Substitutions in a nanobody modelled against a Lysinibacillus RyR domain-containing protein

The target was a RyR domain-containing protein from Lysinibacillus.

Target sequence: MNIELIAKICNNVTYEYCRSQCDFSEIIWDLVPDWQKETVINLVNFTLKNERTPEEMHEYWMAQMLEGGWVYGHIKDADLKTHPCIKQYEELQEYQRTKYKLIKAVVNSLF

Starting nanobody, numbered sequentially along the chain: QVQLQESGGGLVQAGGSLRLSCAASRSISSFSSMNWYRQPPGMQRELVATISRSGNIYYADSVKGRFTISRDRARNTVYLQMNSLKPEDTGVYYCNALDLDLSDPSFYRYWGQGTQVTVSS

The predicted pose of the binder on its target:
């Protein structure tokens, strides 16, 4: 099982979960831009290398986004580089925190 | 090992200003980000501001427009300029360095000892 396949599974699981929570901003893996695929792959690798908490996973993801010039915005917008989850872990909505738990479960189950 | 030392805290009246400094024992350019956190009395520590290695900046909504994070790479020091202070800004302010290696995802987090900021009415 390679890392890209695990990242695809993680992306598509969180895609379906977000839709169940009326968040339609996520995209299925085959349509995801390469830069976003890399972000997911990096997060999967981060999770595989050491035991990680969901808070640590969020901080890792947020560090990647900030390095890329992303800032907080109410709407995810790749042209403006705004993302609603660029805030501290404790201020995320519960379903947004749950995405990290799902990723962790997938990664731990497949390795 | 990395040591972070905060300074510049104190007692100030509402509307006043303080400048916090965080001196690092290692080059601040080697970290993924330098961060300021604060812990209000009886509450959990919260992120206030971040400056990434590339210079991209984040501020919490509660401080945006009033606080400015900056750095001096030559002195290995990160600053938090705090203007228009409110009693709600009272708390212990911590410097934090985050070291992520994206090519080999390691995760290291370093904390300073904290500096007290008290804003009176």
């Amino acid at each position: 099982m390679n890392i890209e396949l695990i990242a695809k599974i993680c992306n598509n699981v969180t895609y379906e979960y977000c839709r169940s929570q009326c968040d339609f901003s996520e995209i299925i893996w085959d349509l995801v831009p390469d830069w976003q695929k890399e972000t997911v792959i990096n997060l999967v690798n981060f999770t595989l290398k050491n035991e990680r908490t969901p808070e640590e996973m969020h901080e890792y993801w947020m560090a990647q986004m900030l390095e890329g010039g992303w800032v907080y915005g109410h709407i995810k917008d790749a042209d403006l580089k705004t993302h609603p989850c660029i805030k501290q872990y404790e201020e995320l909505q519960e379903y947004q925190r749950t995405k990290y738990k799902l990723i962790k479960a997938v990664v731990n189950s497949l390795f | 090992q990395v040591q972070l030392q905060e300074s510049g805290g104190g007692l100030v009246q509402a509307g006043g200003s303080l400048r916090l400094s965080c001196a690092a024992s290692r080059s601040i350019s080697s970290f993924s980000s330098m961060n300021w956190y604060r812990q209000p009395p009886g509450m959990q520590r919260e992120l206030v501001a971040t400056i990434s290695r590339s210079g991209n900046i984040y501020y919490a909504d509660s401080v945006k427009g009033r606080f400015t994070i900056s750095r001096d790479r030559a002195r290995n020091t990160v600053y938090l300029q705090m203007n228009s202070l409110k009693p709600e800004d009272t708390g212990v302010y911590y410097c934090n360095a985050l070291d992520l290696d994206l090519s080999d995802p390691s995760f290291y987090r370093y904390w300073g000892q904290g500096t007290q900021v008290t804003v009176s009415s």

All structures and changes in binding described here were computed, not measured.

Variant 1. S32T with S106E improved predicted target engagement relative to the starting nanobody, which the model could not place reliably. In CDR1, T32 now formed a hydrogen bond with target E67, and in CDR3, E106 formed a salt bridge with target R52. Pairing polar groups at two separate sites may have fixed the orientation, although the individual contributions were not separated. This variant became the incumbent, the best design so far.

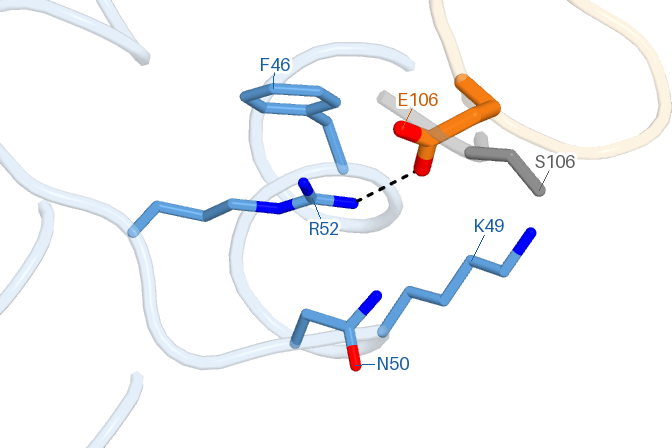
S106E near target F46, K49, N50 and R52, with the old side chain in gray, the new one in orange and target residues in blue. These views use one predicted model apiece and draw its polar contacts as dashes; some don't hold up in repeat predictions, and the text doesn't count them.

Variant 2. F107Y left the nanobody a far weaker predicted binder. F107, in CDR3, had rested against the rings of target F46 and Y60, but with tyrosine there was no dependable binding mode. Tyrosine adds only a hydroxyl, which suggests that this aromatic patch had no room or no partner for a polar tip. The incumbent was kept.

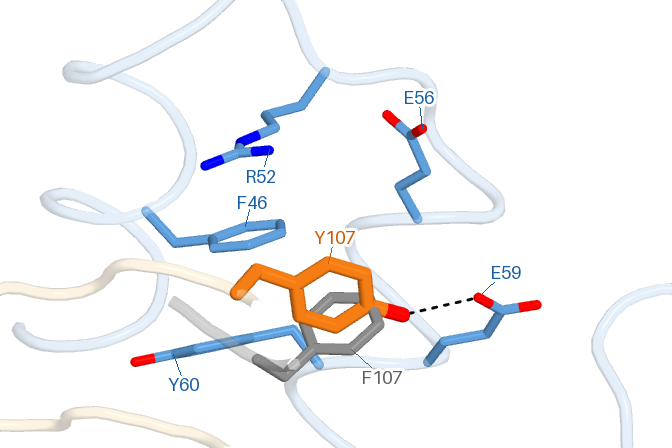
F107Y beside target F46, R52, E56, E59 and Y60.

Variant 3. For S52V, Y58N, E106S and F107L together, the predicted binding outlook was negative. In CDR2, V52 lay against target L66 and E67, where serine had only grazed L66. N58 traded tyrosine's contact with target K87 for one with L66 and a hydrogen bond to the Y72 backbone. In CDR3, L107 kept target F46 but exchanged Y60 for E56, while S106 gave up the salt bridge to target R52. Losing that charge pair may have outweighed the gains, but no substitution was isolated, and none was retained.

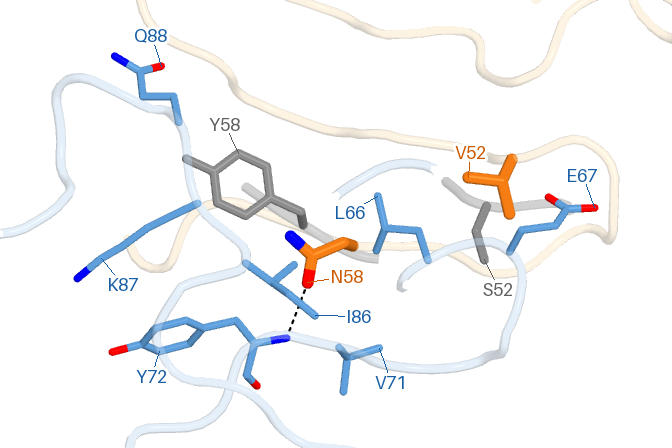
Y58N and S52V near target L66, E67, Y72 and K87.

Variant 4. S54G, L102P, P105T and R109T greatly reduced predicted engagement and were discarded. Binder S54 had only brushed target G69, but the other three positions, all in CDR3, had been well engaged: L102 with target N42 and Q64, P105 with N45 and F46, and R109 in a salt bridge with E59. The variant could not be placed reliably. Removing one proline and adding another may have reshaped the loop, since proline restricts the backbone.

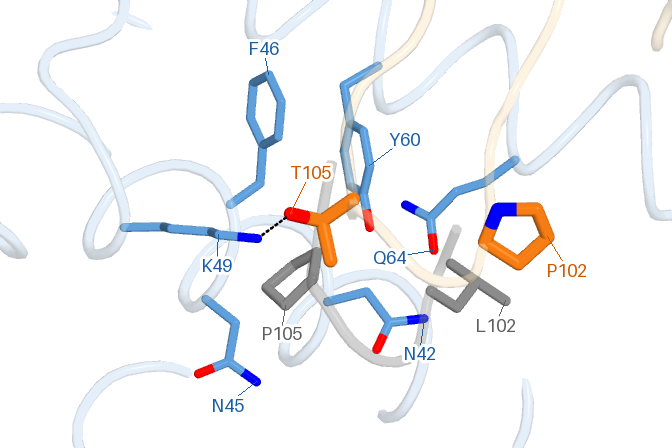
P105T and L102P among target N42, N45, F46, K49, Y60 and Q64.

Variant 5. P105D alone made the nanobody a much weaker predicted binder. The proline ring had sat against target N45 and F46, and with aspartate the model found no convincing complex. A flexible, charged residue probably supplied neither the loop geometry nor the nonpolar surface needed here. Proline stayed.

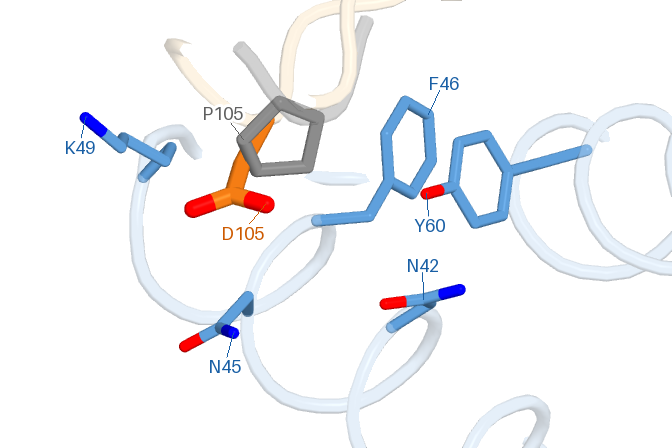
P105D beside target N42, N45, F46, K49 and Y60.

Variant 6. The modelled outlook for R109H was neutral. The salt bridge to target E59 became a hydrogen bond, and binder L100 lost contact with target Q64. A full positive charge therefore seemed dispensable when histidine could still reach the carboxylate. The incumbent kept its arginine.

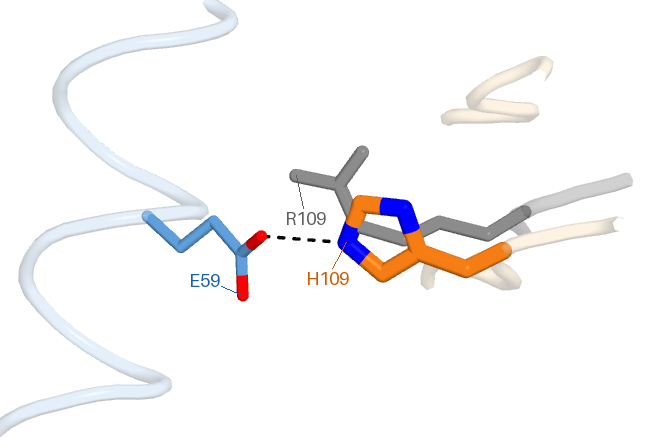
R109H opposite target E59.

Variant 7. D104E, in CDR3, improved predicted engagement and was carried forward. Aspartate had held target K49 through both a salt bridge and a hydrogen bond from the binder backbone. Glutamate, one methylene longer, kept only the backbone bond in this model, while binder F107 gained contact with target E56. These contacts did not clearly explain the improvement.

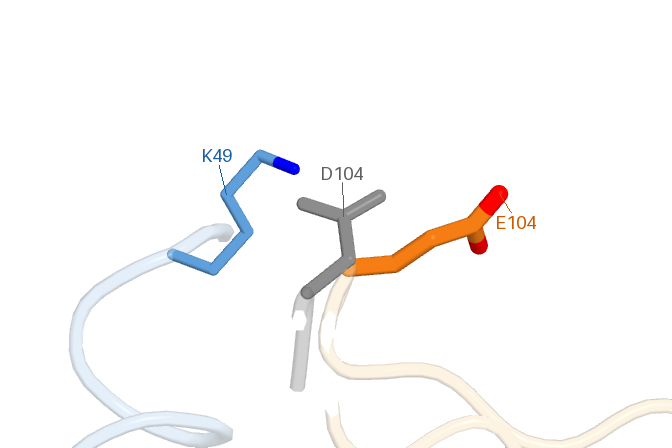
D104E beside target K49.

Variant 8. R53Y, L100F, L102T and P105R produced a far weaker predicted binder, with no trustworthy placement. In the incumbent, R53 of CDR2 formed a salt bridge with target E67, L100 lay across target Y60, A63, Q64 and E67, and L102 met N42 and Q64. P105 nestled among target N45, F46, K49 and Y60, its backbone hydrogen-bonded to R52. Replacing the proline could have been enough, given variant 5, so little could be learned about the other three. All were dropped.

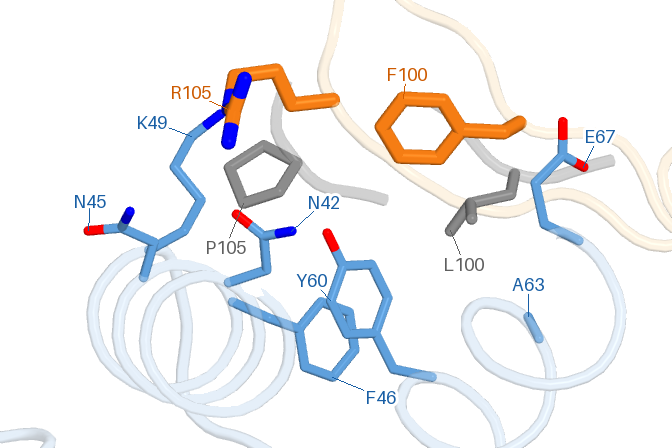
P105R and L100F, with the variant laid onto the earlier design's pose, near target N42, N45, F46, K49, Y60, A63 and E67.

Variant 9. The predicted outlook for R109K was strongly negative. Lysine preserved the salt bridge to target E59, so the change in local chemistry offered little explanation. Farther away, binder T32 lost its contacts with target L66 and E67, including the hydrogen bond, while binder T50 and N56 gained contacts around target L66 and G69. The nanobody may have settled into a less favorable position in this background. The incumbent stood.

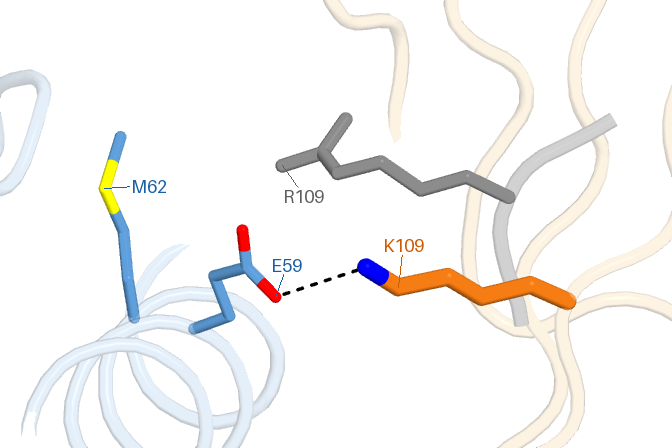
R109K near target E59 and M62.

Variant 10. P105I with R109F sharply reduced predicted engagement, and no reliable complex emerged. Isoleucine is nonpolar but lacks the backbone constraint of the proline that had fitted against target F46 and Y60. Phenylalanine could offer target E59 neither a charge nor a conventional hydrogen bond. Either loss might have contributed, and both substitutions were rejected.

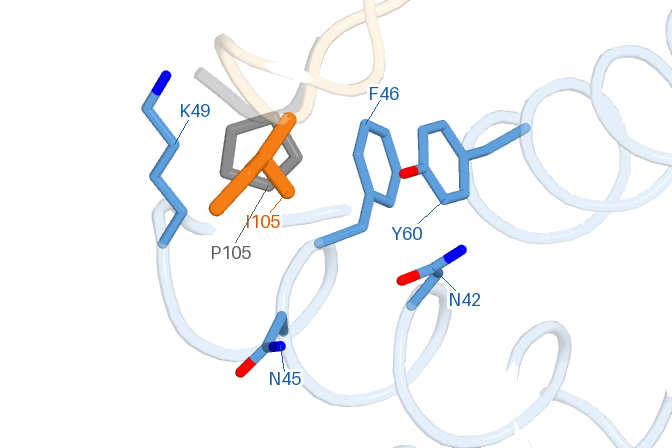
P105I among target N42, N45, F46, K49 and Y60.

Variant 11. S54R, D99R, F107L and R109K made the nanobody a stronger predicted binder and gave the new incumbent. Where serine had only skimmed target G69, the long R54 side chain in CDR2 lay along target E67 and G68, and the residue hydrogen-bonded to the E67 backbone. Position 99 made no persistent contact before or after. L107 kept target E59 and Y60 but released F46 and E56, and K109 maintained the salt bridge to E59. Binder Y58 also gained a hydrogen bond to target E91, and L102 reached Y60. No single substitution could be credited, but the lysine that had fared badly alone was evidently acceptable in this company.

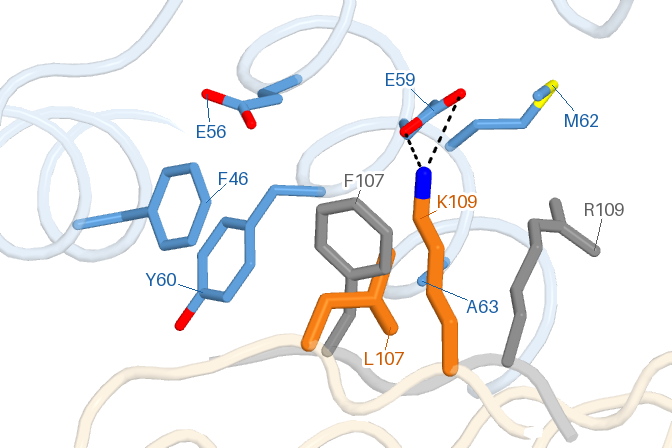
F107L and R109K near target F46, E56, E59, Y60, M62 and A63.

Variant 12. For S33A with R54K, the computed outlook was neutral. Position 33, in CDR1, remained at the fringe of target L66. K54 lost arginine's backbone hydrogen bond and only brushed target E67, G68 and G69. The links from binder Y58 to target E91 and from binder E104 to target K49, a salt bridge in the incumbent, also lapsed. New contacts, including binder L107 with target A63, may have compensated. Neither substitution was adopted.

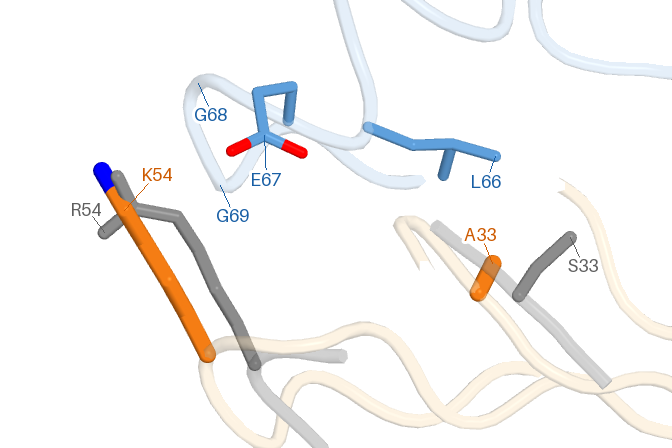
R54K and S33A near target L66, E67, G68 and G69.

Variant 13. F31L with S52T left predicted engagement comparable to that of the incumbent, which was kept. Position 31, in CDR1, had no lasting target contact with either side chain. Binder T52 extended serine's glancing contact with target L66 to G69, W70 and V71, while binder R54 came near the like charge of target K81. Both substituted positions seemed too peripheral for such conservative changes to matter much.

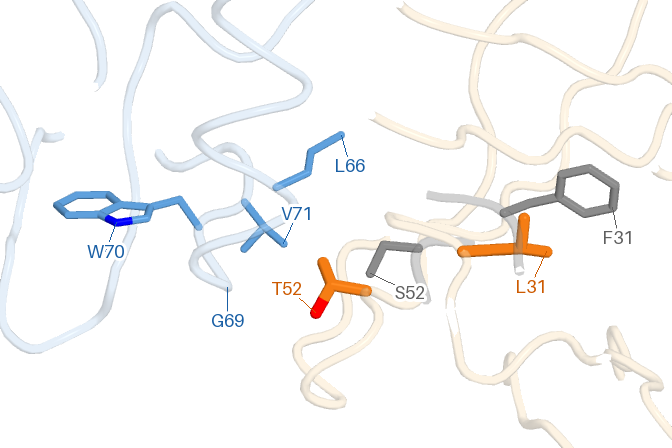
S52T and F31L with target L66, G69, W70 and V71.

Variant 14. T32D, Y58D, L102Y and K109H yielded a much weaker predicted binder and were not retained. D32 put a negative charge beside target E67, where threonine had made a hydrogen bond, and D58 lost tyrosine's hydrogen bond to target E91. Y102 met the same target residues as leucine (N42, Y60 and Q64), and H109 replaced the salt bridge to E59 with a hydrogen bond, as in variant 6. Repulsion at target E67 was a plausible cause, though it was not tested alone.

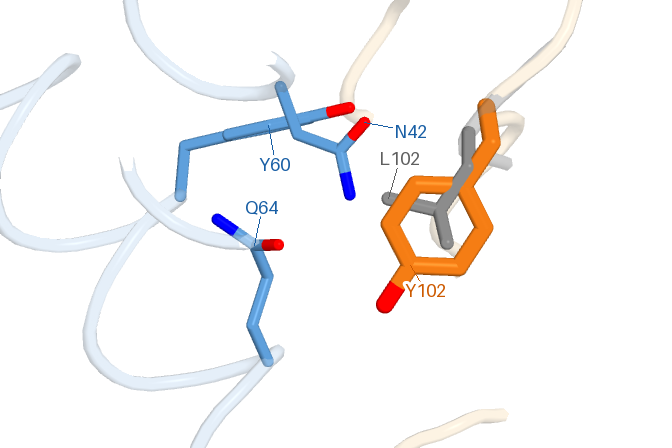
L102Y against target N42, Y60 and Q64.

Variant 15. The predicted outlook for S33N, N56S, L102F and E106T was strongly negative. N33 still only skirted target L66, and F102 kept leucine's partners. However, S56 in CDR2 lost asparagine's hydrogen bond to the target G69 backbone and its close contact with V71. T106 lost the salt bridge to target R52, and binder T32 and E104 lost their polar links to target E67 and K49. Shortening the side chains at 56 and 106 may have loosened two separate parts of the interface. The incumbent remained.

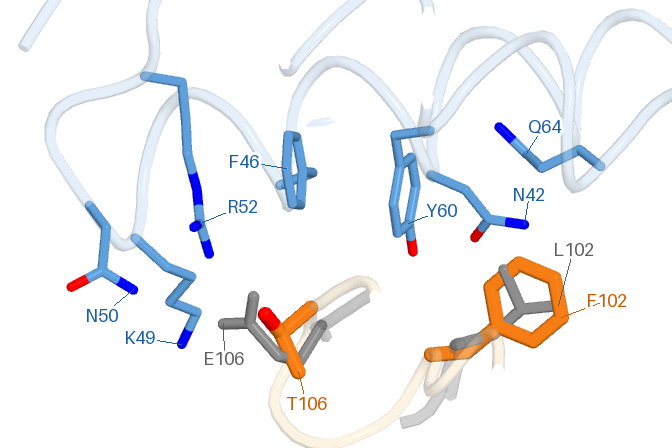
L102F and E106T near target N42, F46, R52, Y60 and Q64.

Variant 16. R54P with D101E gave modelled engagement similar to the incumbent's and was not taken forward. P54 rested against target G69 in place of arginine's contacts with E67 and G68. Position 101, in CDR3, stayed at the edge of target Y60. Together with variant 12, this suggested that arginine at 54 was not essential, despite its hydrogen bond.

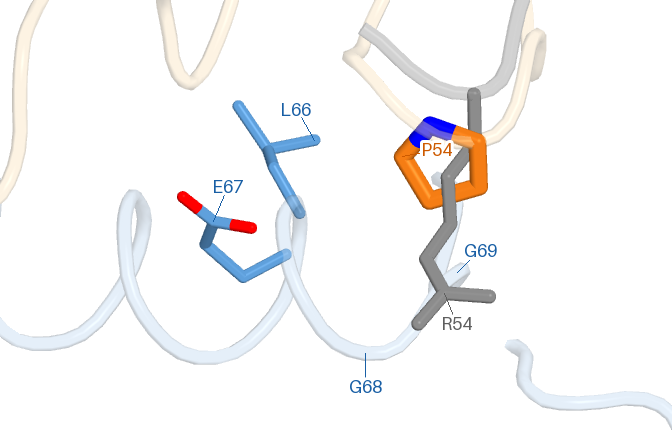
R54P beside target L66, E67, G68 and G69.

Variant 17. S33A with S103A left the nanobody an equally good predicted binder. A33 only grazed target L66, as serine had, and position 103 in CDR3 remained without a regular partner, so neither hydroxyl appeared important. Binder T32 and Y58 lost their hydrogen bonds to target E67 and E91 with no evident net cost, while L107 gained target A63. The incumbent was unchanged.

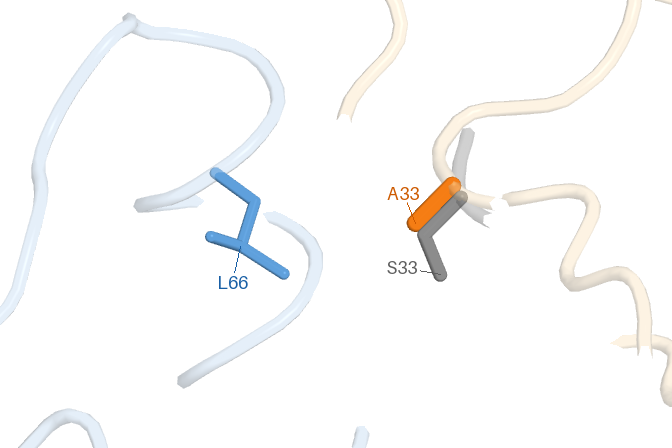
S33A next to target L66.

The best design overall was variant 11, whose predicted binding far surpassed that of the start and whose interface was modelled with confidence. It carried S32T, S54R, D99R, D104E, S106E, F107L and R109K.

Final sequence: QVQLQESGGGLVQAGGSLRLSCAASRSISSFTSMNWYRQPPGMQRELVATISRRGNIYYADSVKGRFTISRDRARNTVYLQMNSLKPEDTGVYYCNALRLDLSEPELYKYWGQGTQVTVSS

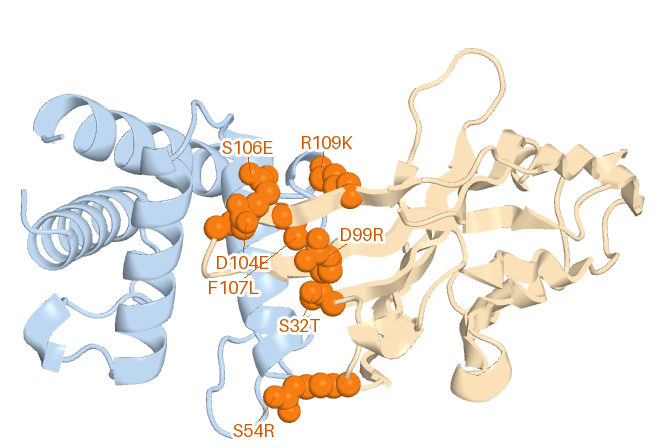
The final complex, with the target in pale blue, the binder in pale orange and side chains that differ from the start as orange spheres.

For this target, the predictions favored a CDR3 that laid nonpolar side chains across the helical surface around target F46, Y60, A63 and Q64. Binder P105 was the clearest requirement, since every variant replacing it lost a reliable placement. Leucines at 100 and 102 completed the patch, although their replacements were only tried in combination. Position 107 accepted phenylalanine or, in the final background, leucine.

Around this core, the predictions favored glutamates at binder 104 and 106, facing target K49 and R52, and a cation or hydrogen-bond donor at 109 for target E59, the choice depending on the rest of the sequence. Binder T32 and R53 complemented target E67, N56 met the G69 backbone, Y58 reached E91, and framework L47 touched Q88. Binder positions 31, 33, 54, 101 and 103 tolerated some change. The results argued most directly against replacing P105 or putting tyrosine at 107, and more tentatively against placing an acid beside target E67 or removing the one facing target R52.